Scientist: The target is the cryptic POLO box 1 domain of human PLK4: TLRSITSPLVAHRLKPIRQKTKKAVVSILDSEEVCVELVKEYASQEYVKEVLQISSDGNTITIYYPNGGRGFPLADRPPSPTDNISRYSFDNLPEKYWRKYQYASRFVQLVRSK

The starting antibody Fv, numbered sequentially along each chain, is: VH: EVQLVQSGAEVKKPGSSVKVSCKASGGFSRFEAISWVRQAPGQGLEWMGGINLYNGKTNYAQKFQGRVTITADESTSTAYMELSSLRSEDTAVYYCARSEALDFLLDIWGQGTLVTVSS VL: NFMLTQPHSVSESPGKTVTISCTRSSGIFLIDGAYWYQQRPGSAPTTVIYRGDERPSGVPDRFSGSIDSSSNSASLTISGLKTEDEADYYCQSVDFSRRIYVFGGGTKLTVL

Colleague: All structures and binding outcomes here are computed predictions, and none is an experimental measurement.

Scientist: What happens with VH F31Y and VL R51E?

Colleague: The calculation is indifferent, so the start remains the incumbent. VH Y31 hydrogen-bonds to target Q19 but gives up phenylalanine's contact with target F107. VL E51 replaces a positive charge near target K23 with salt bridges to target K23 and R99. These attractive pairings bring no net benefit, perhaps because gains and losses cancel.

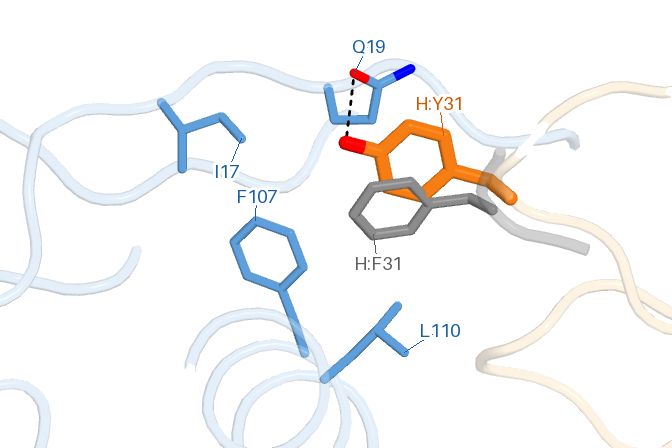
VH F31Y is shown with target I17, Q19, F107 and L110, with the old side chain gray, the new one orange and the target blue. Each close-up shows one of several predicted models, with close polar atoms joined by dashes; only those that persist from model to model count as bonds in the text.

Scientist: How about VH Y54L with VL V94G?

Colleague: That mutant is computed to be unfavorable. VH Y54 lies against target L110, V111 and K114, whereas leucine reaches only K114. VL position 94 has no stable target contact either way. Losing the broad aromatic ring is a plausible cause, though glycine could also loosen its own loop.

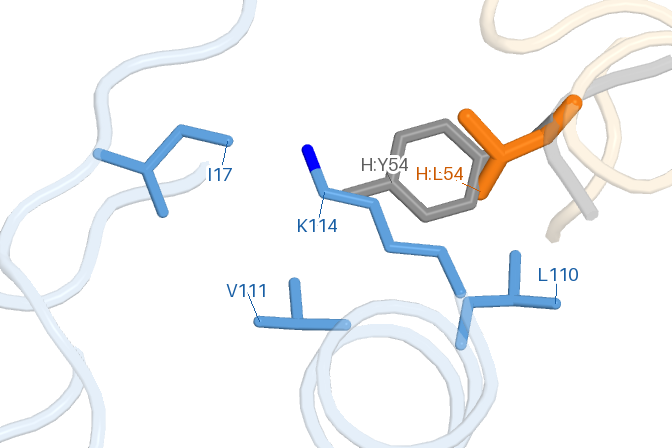
VH Y54L is shown beside target I17, L110, V111 and K114.

Scientist: And VH D103E alone?

Colleague: It is a predicted loss. The aspartate in CDR-H3 only grazes target R106, and glutamate grazes target Y103 and R106. Neighboring VH L102 loses contact with target V26, so the longer side chain may disturb how the loop sits.

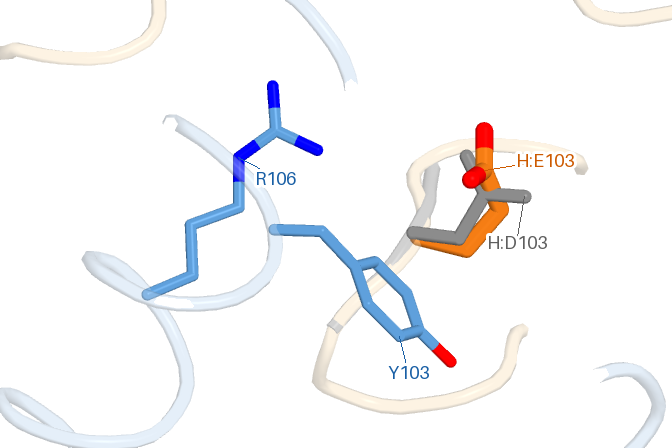
VH D103E appears with target Y103 and R106.

Scientist: What if VH F31Y is paired with VL F96Y?

Colleague: This is slightly inferior by the score. VH Y31 again trades contact with target F107 for a hydrogen bond to Q19. VL Y96 stays against target R106 and turns its contact with Q109 into a hydrogen bond. Several contacts elsewhere disappear, and the new bonds may not repay the cost of taking hydroxyls out of water.

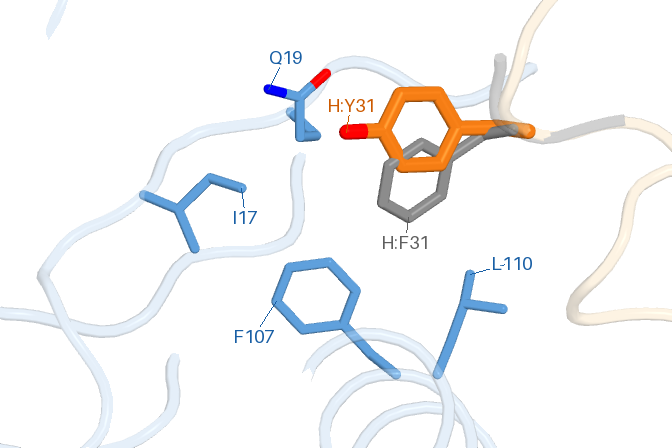
VH F31Y is drawn among target I17, Q19, F107 and L110.

Scientist: How do VH N55H and VH L102Q fare?

Colleague: They are strongly disfavored by the calculation. In the incumbent, VH N55 hydrogen-bonds to target S113, while VH L102 nestles among target V26, Y103, R106, F107 and L110. The mutant cannot be placed reliably, so its contacts are unknown. Polar glutamine probably suits that largely hydrophobic patch poorly, but the two mutations are not separated.

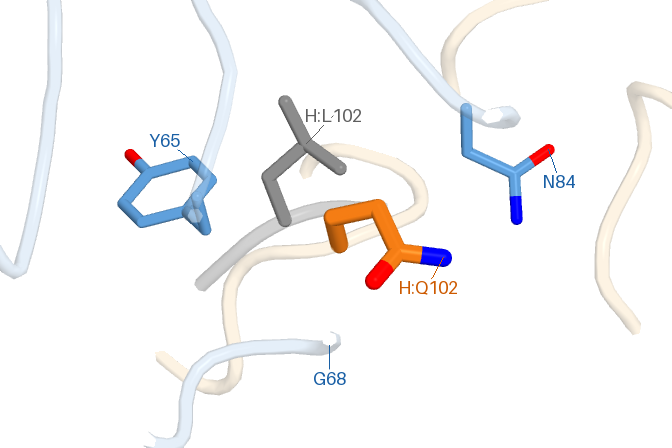
VH L102Q is shown with target Y65, G68 and N84, with the old binder laid onto the new pose.

Scientist: What about VH R98E with VL I31M?

Colleague: The predicted effect is about neutral. VH R98 has no stable target contact, and glutamate only brushes target K22. VL M31 keeps isoleucine's contacts with target I5, W98 and Q102, adding L2 and a backbone hydrogen bond to R106. However, VL L30 loses its backbone bond to target R99, which may offset that.

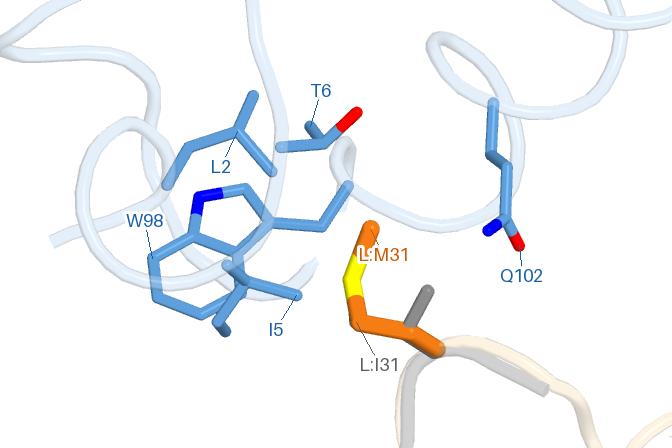
VL I31M appears beside target L2, I5, T6, W98 and Q102.

Scientist: And VH F31M with VL I28S?

Colleague: That is a predicted gain, and the mutant becomes the incumbent. VH M31, in CDR-H1, retains contact with target Q19, F107 and L110 and also reaches T21. VL S28 largely lets go of target I5, which isoleucine rested against. Elsewhere, VH K57 gains a hydrogen bond to the backbone of target S113. Flexible, nonpolar methionine may fit this surface better than a rigid ring, although neither mutation can take sole credit.

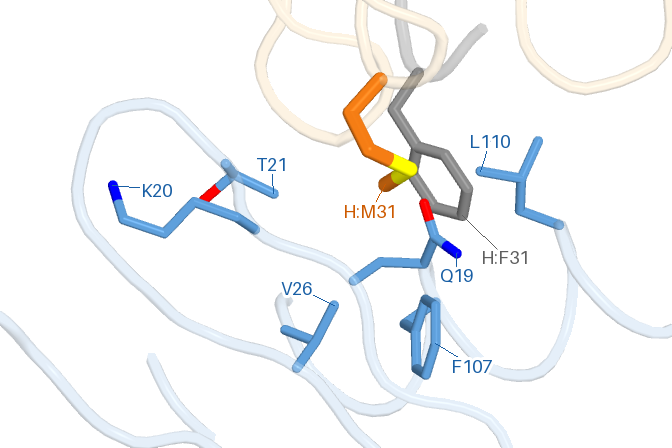
VH F31M is shown with target Q19, K20, T21, V26, F107 and L110.

Scientist: What does VH D107E do on that background?

Colleague: It is about level by the score and is not kept. Both acids form a salt bridge with target K22. Glutamate also lies along that lysine, but the extra reach seems to add little.

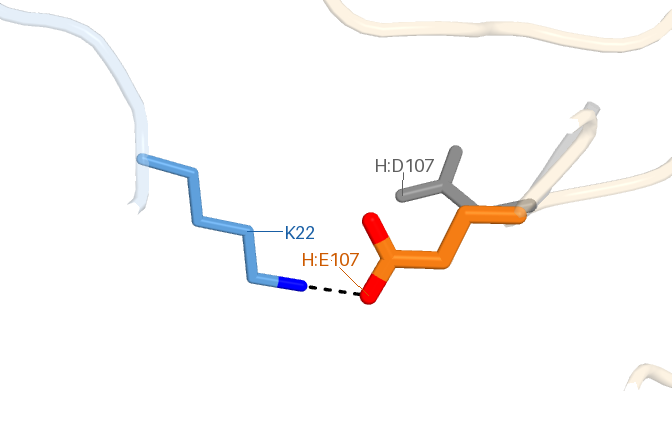
VH D107E is drawn with target K22.

Scientist: How does VL F96T compare?

Colleague: There is no clear predicted change, and the incumbent stays. The phenylalanine in CDR-L3 rests against target R106 and Q109, while threonine merely skims R106. The ring appears dispensable despite its contacts.

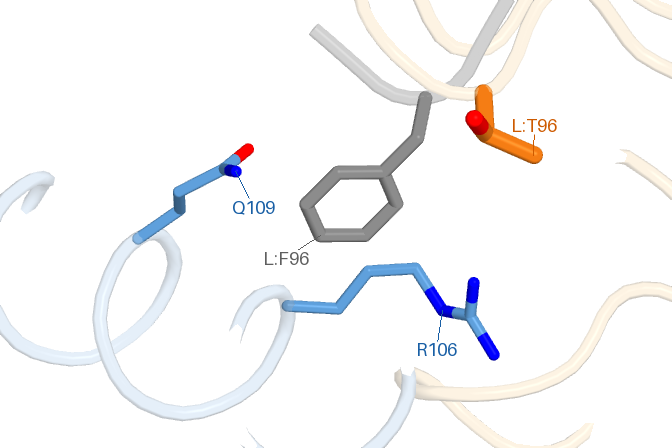
VL F96T appears with target R106 and Q109.

Scientist: What comes of VH R30K with VH E100D?

Colleague: The predicted effect is slightly positive, and both are carried forward. VH R30 sits near the like charge of target K114. Lysine lightly touches target Q19, though it may still lie near K114. VH D100 keeps glutamate's hydrogen bond and contact with target Y103 but drops the bonds to target T21 and the K22 backbone. These contacts do not explain the small gain.

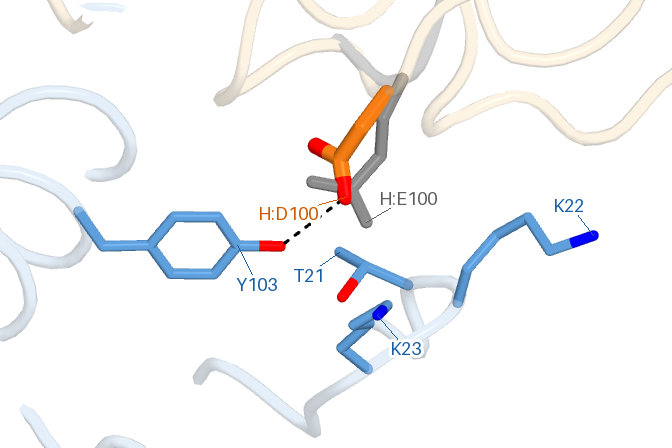
VH E100D is shown beside target T21, K22, K23 and Y103.

Scientist: And VH N52T by itself?

Colleague: It is favored by the calculation and joins the incumbent. Asparagine and threonine both make only glancing contact with target L110, but nearby VH Y54 gains contact with target V111. The branched threonine may help indirectly, by shaping CDR-H2 so that the tyrosine sits better.

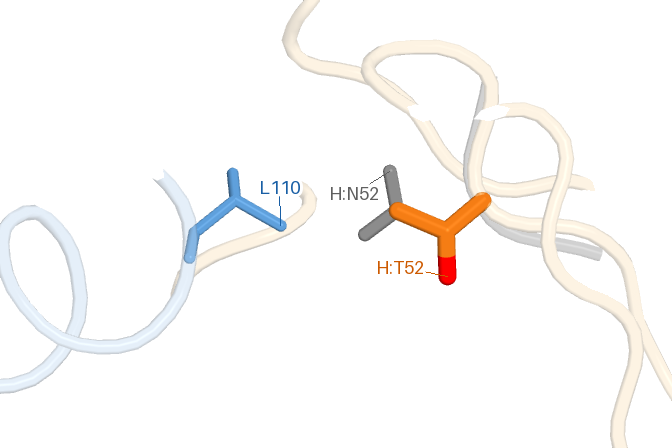
VH N52T is drawn with target L110.

Scientist: What about VL I31Y and VL F96S together?

Colleague: The calculation has no real preference, so neither is kept. VL Y31 preserves the contact with target I5 and the backbone bonds to Q102 and R106, and extends to target L2 and T6. VL S96 surrenders the ring's contacts, only grazing target R106. The changes may offset each other, or both may matter little.

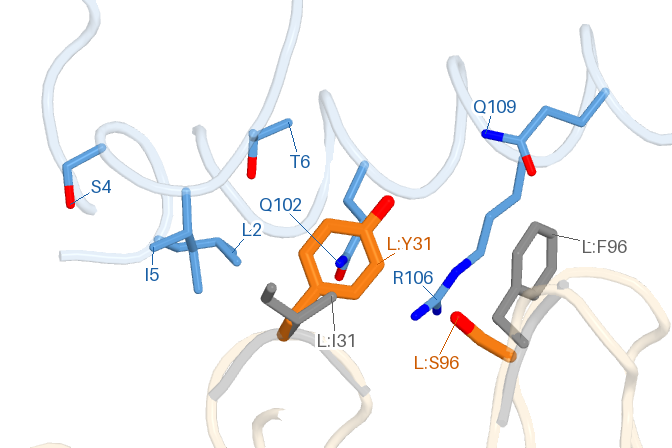
VL I31Y and VL F96S appear with target L2, S4, I5, T6, Q102, R106 and Q109.

Scientist: How does VH Y54L fare with VL I31L?

Colleague: It is a slight predicted loss. VH Y54 spans target I17, Q19, L110, V111 and K114, with a backbone bond to K114, whereas leucine keeps only Q19 and L110. VL L31 reproduces isoleucine's contacts. Both mutants containing VH Y54L are disfavored, which suggests the ring matters, although neither isolates it.

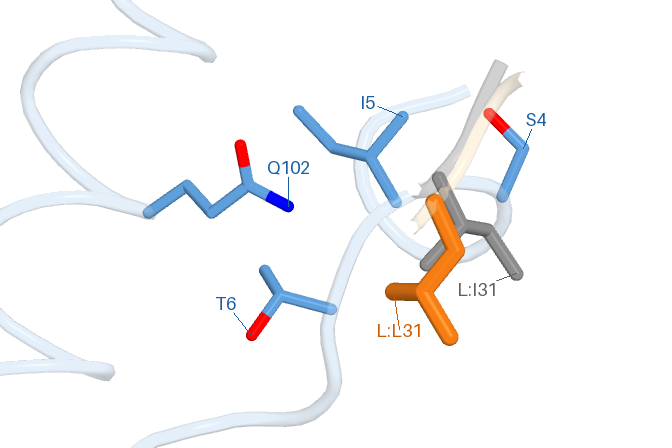
VL I31L is shown with target S4, I5, T6 and Q102.

Scientist: And VL E54K with VL D95E?

Colleague: That pair is computed to be roughly neutral, leaving the incumbent in place. On this background, neither position contacts the target consistently before or after mutation, which may be why even a charge reversal is tolerated.

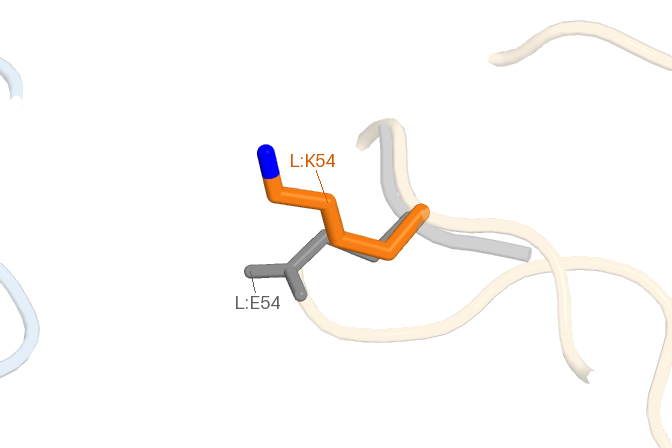
VL E54K is shown with no target residue close enough to draw.

Scientist: Which design is best overall?

Colleague: The one carrying VH R30K, F31M, N52T and E100D with VL I28S. It is far superior to the start by the score, and its interface is predicted with confidence. Its sequence is: VH: EVQLVQSGAEVKKPGSSVKVSCKASGGFSKMEAISWVRQAPGQGLEWMGGITLYNGKTNYAQKFQGRVTITADESTSTAYMELSSLRSEDTAVYYCARSDALDFLLDIWGQGTLVTVSS VL: NFMLTQPHSVSESPGKTVTISCTRSSGSFLIDGAYWYQQRPGSAPTTVIYRGDERPSGVPDRFSGSIDSSSNSASLTISGLKTEDEADYYCQSVDFSRRIYVFGGGTKLTVL

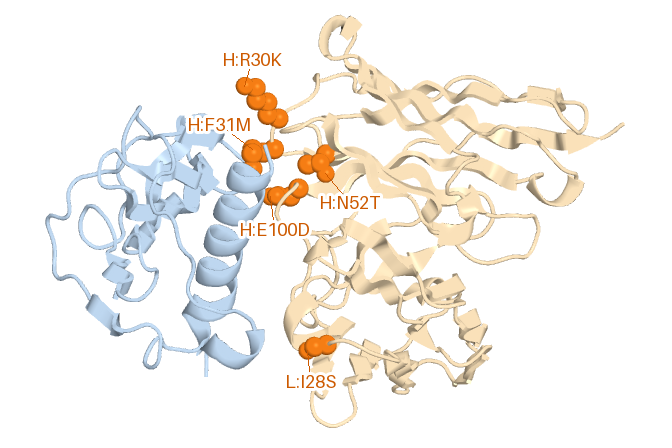
The whole final complex is shown with the target pale blue, the binder pale orange and side chains that differ from the start as orange spheres.

Scientist: So what does this target want from a binder?

Colleague: The predictions favor nonpolar coverage of the target helix bearing F107, L110 and V111. That means leucine at VH 102, methionine at VH 31 and an aromatic tyrosine at VH 54, with threonine nearby at VH 52. Of these, only the threonine is supported by a single mutation. Hydrogen bonds surround this core: VH D100 to target Y103, VH N55 and K57 to target S113, and the backbone of VL L30 and I31 to target R99, Q102 and R106.

The side chains at VL 31 and 96 appear more forgiving, and added salt bridges bring no clear predicted gain. The calculations argue against lengthening VH D103 and, with the caution that paired mutations require, against making VH 102 polar or replacing the ring at VH 54 with leucine.